Biochemist: This site mixes greasy side chains with charged ones and runs across a helix, a strand and loops. How does a small binder cover the nonpolar parts while satisfying the polar groups?

The target is an Immunity protein 35 domain-containing protein from an unclassified Microbacterium: MHMHEHRLDTPALDLAKEVASSLRRYFGDRVTALAISNVIDDRNHVEFSVLFEAYSFFPVIFNYDRGFFGFGIVYGDRAVGVEPLGGHWASFGEFGRVLEQLDEELRLRIPDKYLDAKGWVGRSGH

The starting minibinder is: QKSSLSKKDLKNILKTAKEVQKNGFGGVKFVTVPLNVAGADGDDEDNKIEVTVSLKLFLRLAKEAIEELRQ

This is the structural model for those sequences.
């Protein structure tokens, strides 16, 4: 009876899908163009990236490598690194705080009138 | 957390495997396949995203897809 529940051991892919799903749940329509890339699922090597566009404006990349992670936010000709929790991820239960910190950094770079025009003012992750 | 692939995911993996095999595996390092990623509402085909995985991982997925779809 267990043959169909846990046959395939793909921790990198599984975690990447959960990150992508969490982004959709937290940001709703504020996240588009979501893709998962560079998934490596070897013994002792779990690595992946999640790419997306935030607030119809920012290209963002989430990078994960063996417990370390970070976001890169592209704004104009600059890139800003965001490393919530010091760039170390011990459990998925902390990911809500990760997304709150990312959202704070994103909203600092978005004019309030743009957020108002899109109806996104009250959607900052609570 | 659930690690299962949907029936549609398995079919997409097999379709991708046939296309890669047709062109040969020489020099291939990564394979891109559309897979379902759940959102707030899971009843939509727009839940599929492009997922790029190492060839080694892709071959494991293809083997699983063959086994699961045989009934």
């Amino acid at each position: 009876m267990h043959m169909h529940e846990h046959r395939l051991d793909t921790p990198a892919l599984d975690l990447a899908k959960e990150v992508a799903s969490s982004l959709r749940r937290y940001f709703g329509d504020r996240v588009t163009a979501l893709a998962i890339s560079n998934v490596i699922d070897d013994r002792n090597h779990v690595e992946f990236s999640v790419l997306f566009e935030a607030y119809s404006f920012f290209p963002v990349i989430f990078n994960y490598d063996r417990g370390f992670f970070g976001f890169g936010i592209v704004y104009g000709d600059r890139a800003v690194g965001v490393e919530p929790l010091g760039g170390h991820w011990a459990s998925f239960g902390e990911f809500g705080r990760v997304l709150e910190q990312l959202d704070e950094e994103l909203r600092l770079r978005i004019p309030d009138k743009y957020l108002d025009a899109k109806g996104w003012v009250g959607r900052s992750g609570h | 957390q659930k690690s299962s692939l949907s029936k549609k995911d398995l079919k997409n993996i097999l379709k991708t495997a046939k296309e890669v095999q047709k062109n040969g595996f020489g020099g291939v390092k990564f394979v891109t396949v559309p897979l379902n990623v759940a959102g707030a509402d899971g009843d939509d085909e727009d839940n599929k995203i492009e997922v790029t995985v190492s060839l080694k991982l892709f071959l494991r997925l293809a083997k699983e897809a063959i086994e699961e779809l045989r009934q």

Structural biologist: Every structure and binding effect here is a computer prediction, with nothing measured. In the starting model, the binder's second strand pairs with the target backbone from Ile36 to Val39. A binder loop meets the target helix around Ser21, and the binder's second helix lies against target Leu8 and Leu13.

Biochemist: The first step changes the binder by N47W/I49A/V53E/E68W. Asn47 hydrogen-bonds to target Arg24, Ile49 touches target Leu34 to Ile36, Val53 meets target Val39, and Glu68 grazes target Arg7.

Structural biologist: Predicted affinity decreases sharply, and no reliable complex emerges. Shrinking one nonpolar contact and charging another probably undermines the strand.

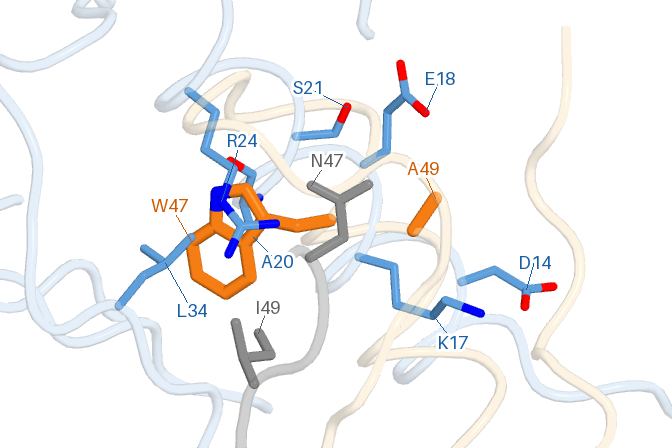
N47W/I49A overlaid on the earlier pose near target Arg24 and Leu34, with old side chains gray, new ones orange and target residues blue. These views use one predicted model apiece and draw its polar contacts as dashes; only those that persist from model to model count as bonds in the text.

Biochemist: What about F30I/A40H/D46F/L57M? Phe30 contacts target Asn38 and Ile40, Ala40 and Asp46 brush target arginines, and Leu57 touches target Thr10, Val39 and Asp41.

Structural biologist: It is predicted to bind far worse. Met57 keeps those partners and Phe46 reaches target Arg24, but Ile30 loses contact and two strand hydrogen bonds disappear, which may contribute.

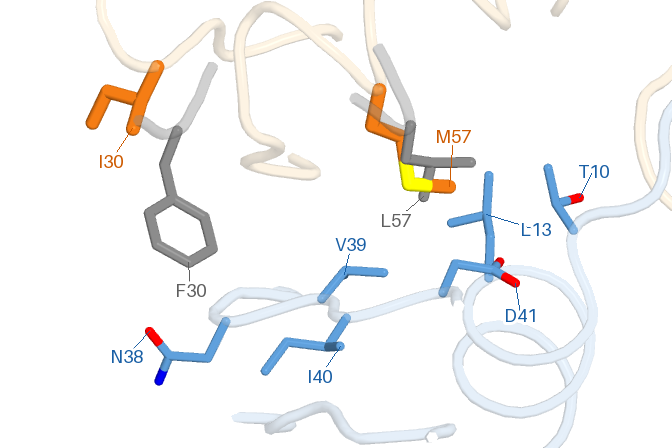
L57M/F30I near target Thr10, Val39 and Ile40.

Biochemist: And V37K/L57A/R60Y? Val37 rests on target Lys17, Ala20 and Ser21, Leu57 covers target Val39, and Arg60 hydrogen-bonds to the backbone of target Asp9 and Asp41.

Structural biologist: Expect a much weaker binder, with no trustworthy pose. Lysine may be repelled by target Lys17 and Arg24, while alanine covers little.

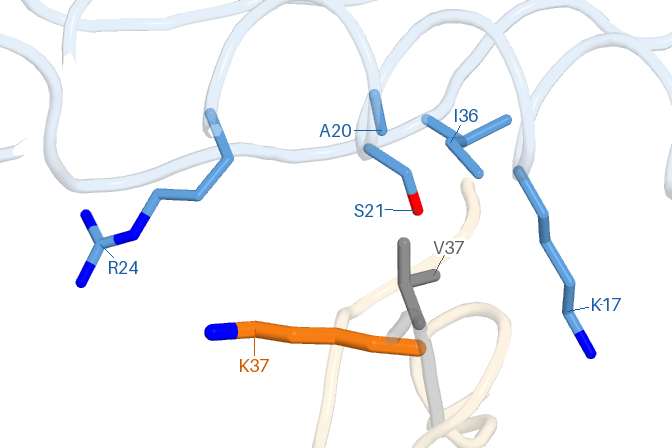
V37K near target Lys17 and Arg24.

Biochemist: Next is Q1M/I49P/T52N/L61I. Gln1 is free, Ile49 and Thr52 line the target strand, and Leu61 touches target Leu8 and Leu13.

Structural biologist: Predicted affinity drops steeply, leaving the placement uncertain. Proline and asparagine both suit strands poorly, a plausible cause.

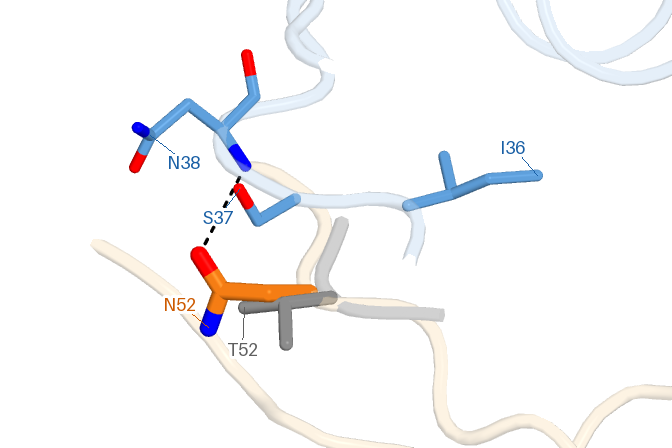
T52N beside target Ile36, Ser37 and Asn38.

Biochemist: How about E50Y/V51F/R60V? Glu50 pairs with target Ile36 through its backbone, Val51 touches that residue, and Arg60 bonds to the target backbone.

Structural biologist: This is predicted to bind much worse and has no dependable pose. Phenylalanine may crowd the interface, and valine cannot replace arginine's hydrogen bonds.

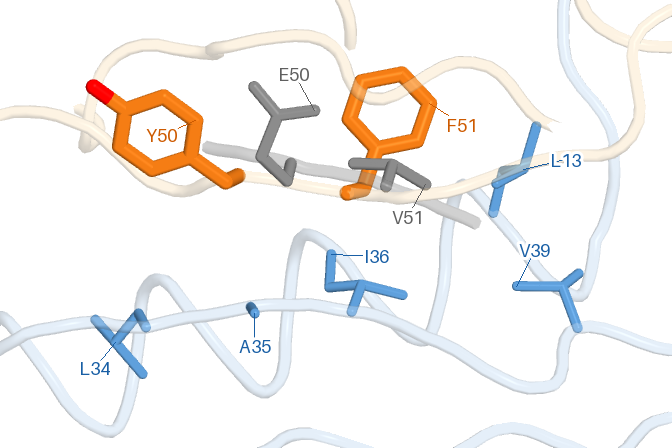
V51F/E50Y near target Leu13 and Ile36.

Biochemist: Then D46E/I49V/E67K. Asp46 grazes target Arg24, Ile49 covers target Leu34 to Ile36, and Glu67 forms a salt bridge with target Arg7.

Structural biologist: Predicted affinity increases, making this the best design so far. Glu46 and Val49 keep their predecessors' partners and Lys67 loses the bridge, so the contacts don't explain the gain.

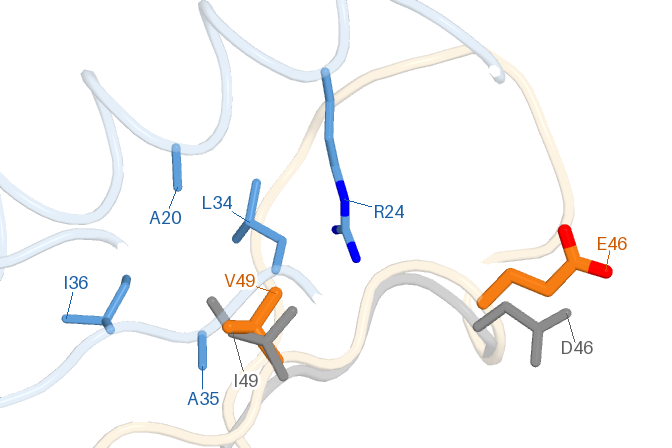
I49V/D46E near target Arg24, Leu34 and Ile36.

Biochemist: On that background, A38V/D44N/L57I? Ala38's backbone bonds to target Ser21, Asp44 has no steady partner, and Leu57 touches target Val39 and Asp41.

Structural biologist: It is expected to be a far weaker binder. Without a credible pose, the cause of such a loss from modest changes is unclear.

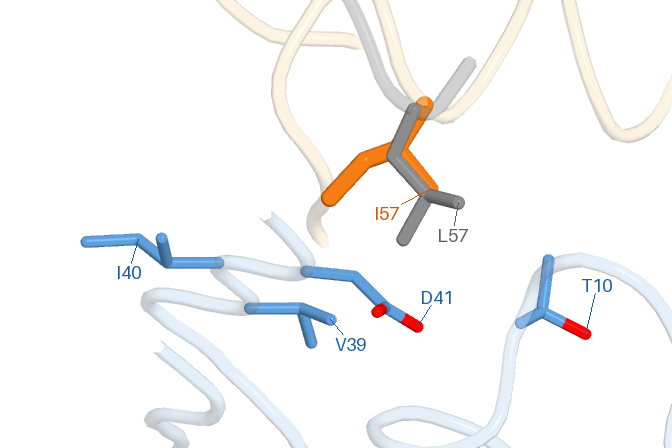
L57I near target Thr10, Val39 and Asp41.

Biochemist: Consider V37Y/N47D/E50V. Val37 sits on the target helix, Asn47 bonds to target Arg24, and Glu50 pairs with target Ile36.

Structural biologist: Predicted affinity decreases. Val50 preserves the pairing, and Tyr37 reaches target Leu34 and bonds to Arg24 but leaves Lys17 and Ser21. Asp47 loses its hold, which may be part of the cost.

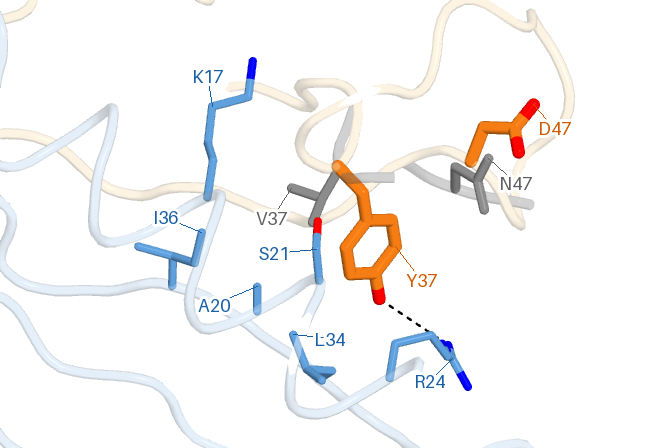
V37Y/N47D near target Ala20, Arg24 and Leu34.

Biochemist: And N36D/V37Q/T52N? Asn36 skims target Lys17, Val37 covers target Ala20, and Thr52 pairs with the target strand.

Structural biologist: The variant is predicted to bind far worse, with no settled arrangement. Glutamine may be too polar for that patch, and asparagine is again a suspect in the strand.

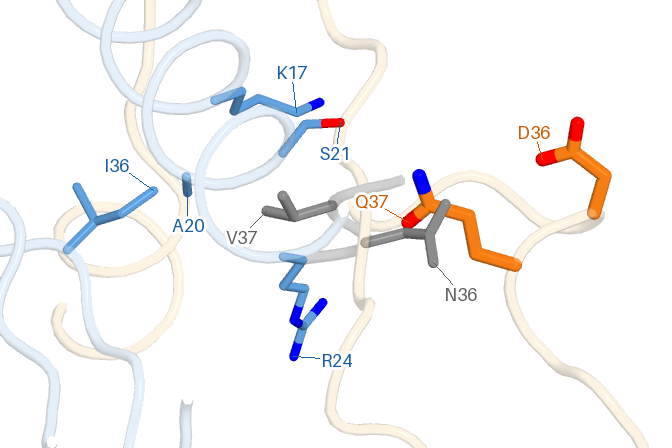
V37Q/N36D superimposed on the earlier pose near target Lys17 and Ala20.

Biochemist: What of L5A/L35R/E50H/R60K? Leu5 grazes target Leu13, Leu35 rests on it, Glu50 pairs with target Ile36, and Arg60 touches target Leu8 and nearby backbone.

Structural biologist: Predicted affinity falls a long way, and the docking is unreliable. Arg35 would put a charge against a leucine, which is probably costly.

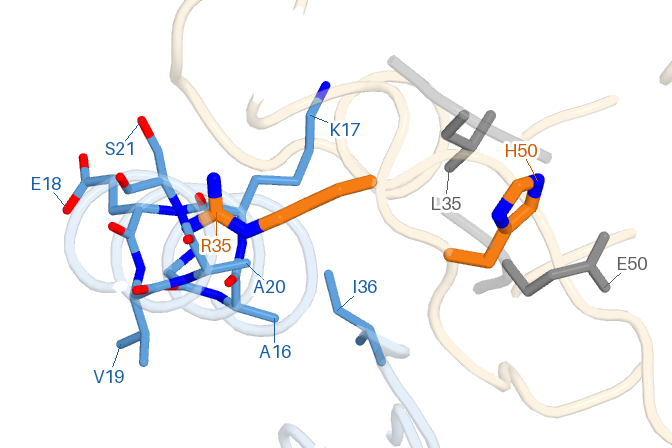
E50H/L35R placed on the earlier pose near target Lys17 and Ile36.

Biochemist: Now A17Y/V37L/A38V/L57I. Ala17 is off the interface, Val37 and Ala38 meet the target helix at Ser21, and Leu57 touches target Val39 and Asp41.

Structural biologist: This is expected to be a stronger binder and becomes the best design so far. Leu37 spans target Ala20, Ser21, Arg24 and Leu34, while Val38 adds packing on target Lys17 and Glu18. Tyr17 stays unengaged and Ile57 keeps only target Val39. The strand gains a hydrogen bond to target Leu34 but loses two at its other end. Fuller helix coverage may help, though A38V and L57I also appeared in a poor variant, so context seems to matter.

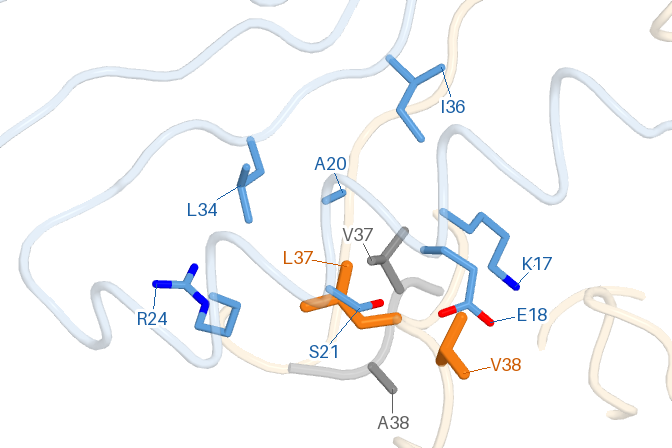
V37L/A38V near target Lys17, Ser21 and Leu34.

Biochemist: From there, Q1R/L5E/D9W? Gln1 is free, Leu5 brushes target Leu8, Leu13 and Lys17, and Asp9 makes a salt bridge with that lysine.

Structural biologist: It is predicted to bind much worse. Trp9 lies on target Leu13 and Lys17, but the binder shifts and its Ser4 lets go of target Asp14. The bridge may help position this end of the binder.

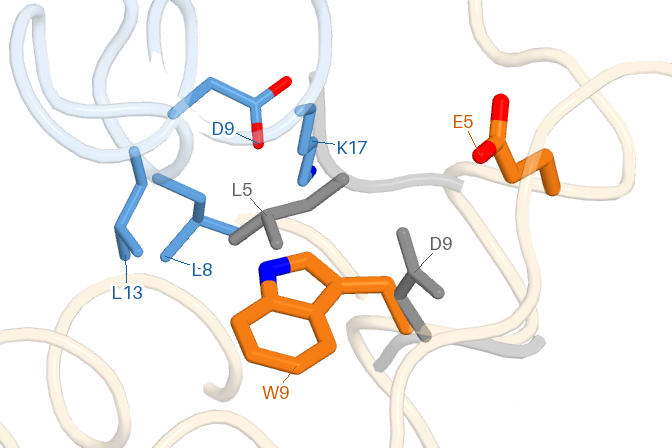
D9W/L5E near target Leu13 and Lys17.

Biochemist: How does I57F/R60Y/L61E fare? Ile57 touches target Val39, Arg60 bonds to target Asp9, and Leu61 covers target Leu8 and Leu13.

Structural biologist: Predicted affinity decreases greatly. Phe57 adds target Leu13, but Tyr60 disengages and Glu61 loses target Leu8. A carboxylate among leucines is a likely penalty.

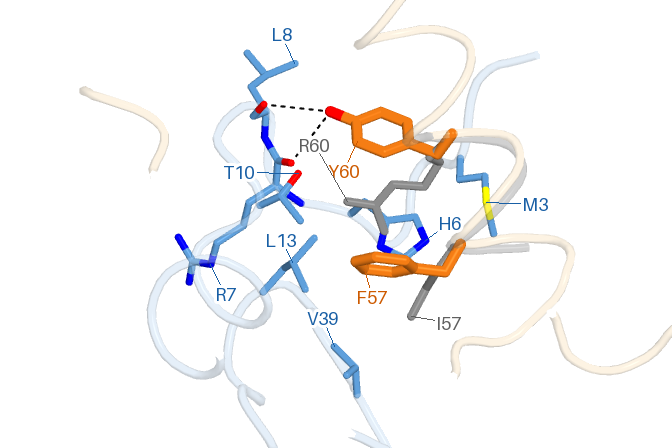
I57F/R60Y near target Leu8, Leu13 and Val39.

Biochemist: Next, Q1N/V49W/E50Y/R60Y. Gln1 is free, Val49 and Glu50 follow target Leu34 to Ile36, and Arg60 bonds to target Asp9.

Structural biologist: A much weaker binder is expected, with no convincing pose. Tryptophan may be too bulky where valine fits.

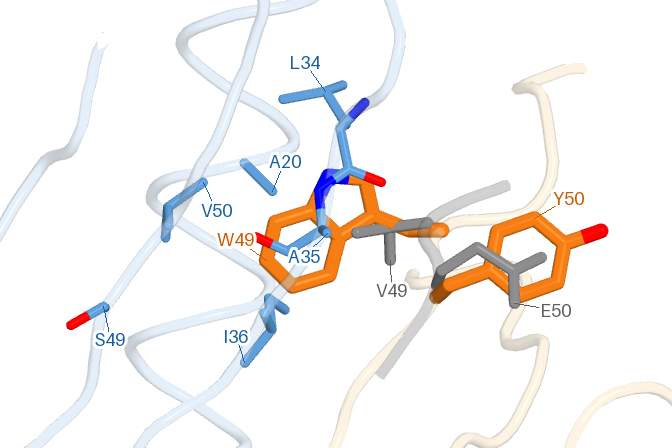
V49W/E50Y overlaid on the earlier pose near target Leu34, Ala35 and Ile36.

Biochemist: And V38I/E50K/V51E/L61A? Val38 meets the target helix, Glu50 the target strand, and both Val51 and Leu61 touch target Leu13.

Structural biologist: Predicted affinity plunges, and the binder cannot be placed with confidence. Glu51 and Ala61 probably spoil the nonpolar cluster around that leucine.

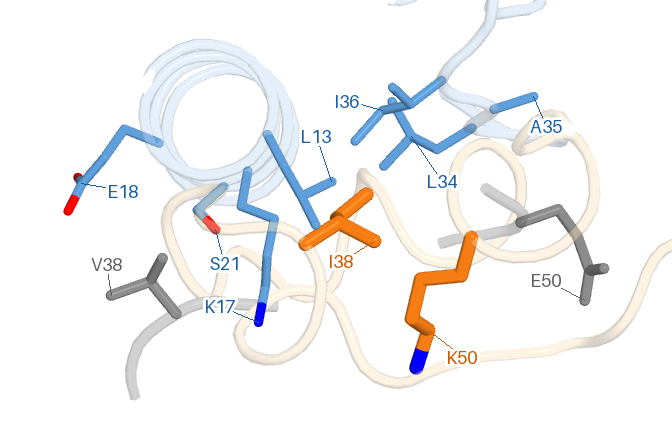
V38I/E50K laid over the earlier pose near target Ser21 and Ala35.

Biochemist: What about Q1S/V53I/E64K? Gln1 has no partner, Val53 touches target Val39, and Glu64 touches target Leu8.

Structural biologist: Predicted affinity is essentially unchanged, so the changes are not kept. Ile53 holds the same contact and Lys64 loses its own, suggesting some tolerance at both positions.

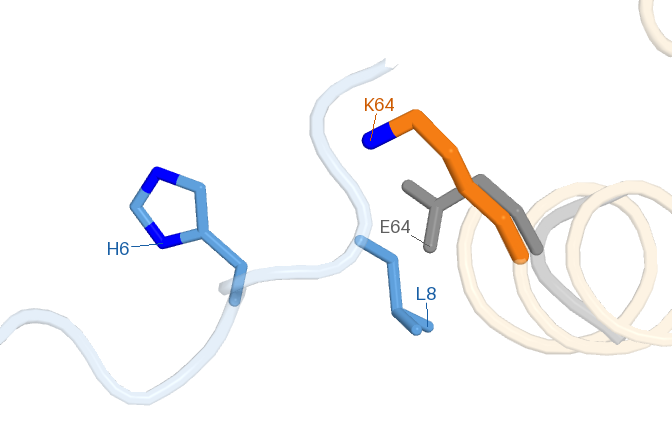
E64K near target His6 and Leu8.

Biochemist: Then Q1S/E50T/I57F. Gln1 is free, Glu50 pairs with target Leu34 and Ile36 while touching Ala35, and Ile57 meets target Val39.

Structural biologist: It is predicted to bind better and becomes the best design so far. Ser1 only grazes target Arg7, and Thr50 retains the pairing with a side chain that favors strands. Phe57 now reaches target Thr10, Leu13 and Asp41. Either could help, and the earlier loss with Phe57 may have come from the changes accompanying it.

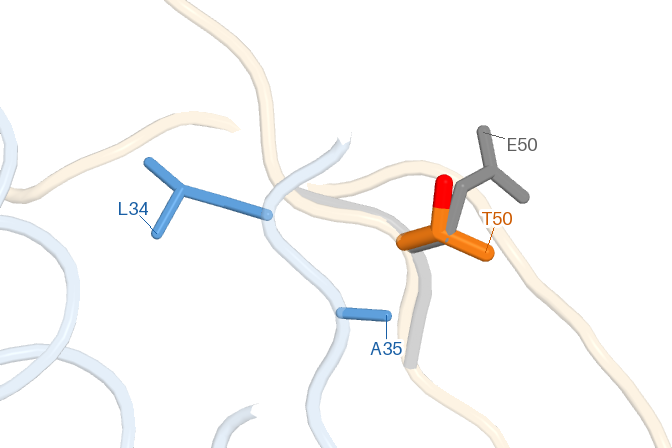
E50T beside target Leu34 and Ala35.

Biochemist: And D9P/L37I/E46L? Asp9 bridges to target Lys17, Leu37 spans target Ala20 to Leu34, and Glu46's backbone bonds to target Arg24.

Structural biologist: Predicted affinity decreases substantially. Leu46 keeps that bond, but the pose moves, Ile37 touches only target Lys17 and Ala20, and the bridge vanishes. Binder Ser4 again releases target Asp14, perhaps because proline disturbs the first helix.

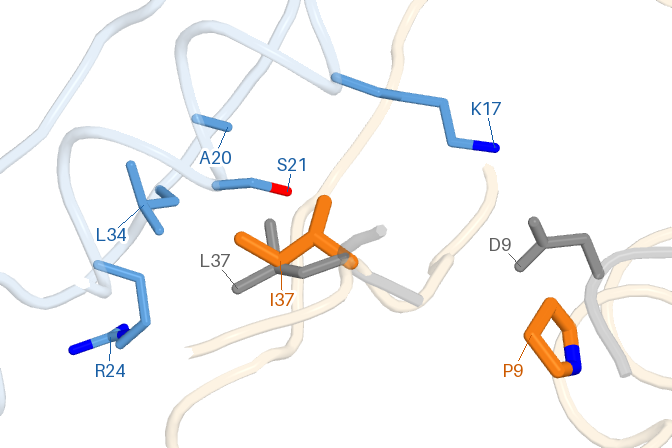
L37I/D9P near target Lys17, Ala20 and Leu34.

Biochemist: Which design is best overall?

Structural biologist: The one carrying Q1S/A17Y/V37L/A38V/D46E/I49V/E50T/L57F/E67K, predicted to bind far better than the start: SKSSLSKKDLKNILKTYKEVQKNGFGGVKFVTVPLNLVGADGDDEENKVTVTVSLKFFLRLAKEAIKELRQ

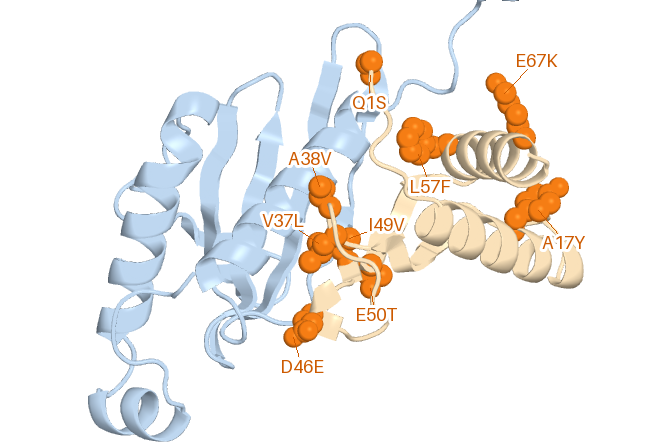
The final complex, with the target pale blue, the binder pale orange and side chains that differ from the start as orange spheres.

Biochemist: So what does this target want?

Structural biologist: The predictions favor a binder strand paired with target Leu34 and Ile36, with compact, beta-branched residues at 49 to 53. They favor nonpolar Leu35, Val51, Phe57 and Leu61 around target Leu13, and Leu37 with Val38 against the target helix. Binder Asp9 complements target Lys17, Ser4 bonds to target Asp14, and Arg60 lies on target Leu8.

Since changes always came in groups, individual preferences remain inferences. Still, the predictions disfavor charges in the nonpolar patches, bulky rings at 49 or 51, proline or asparagine in the pairing strand, and replacing binder Asp9 or Arg60.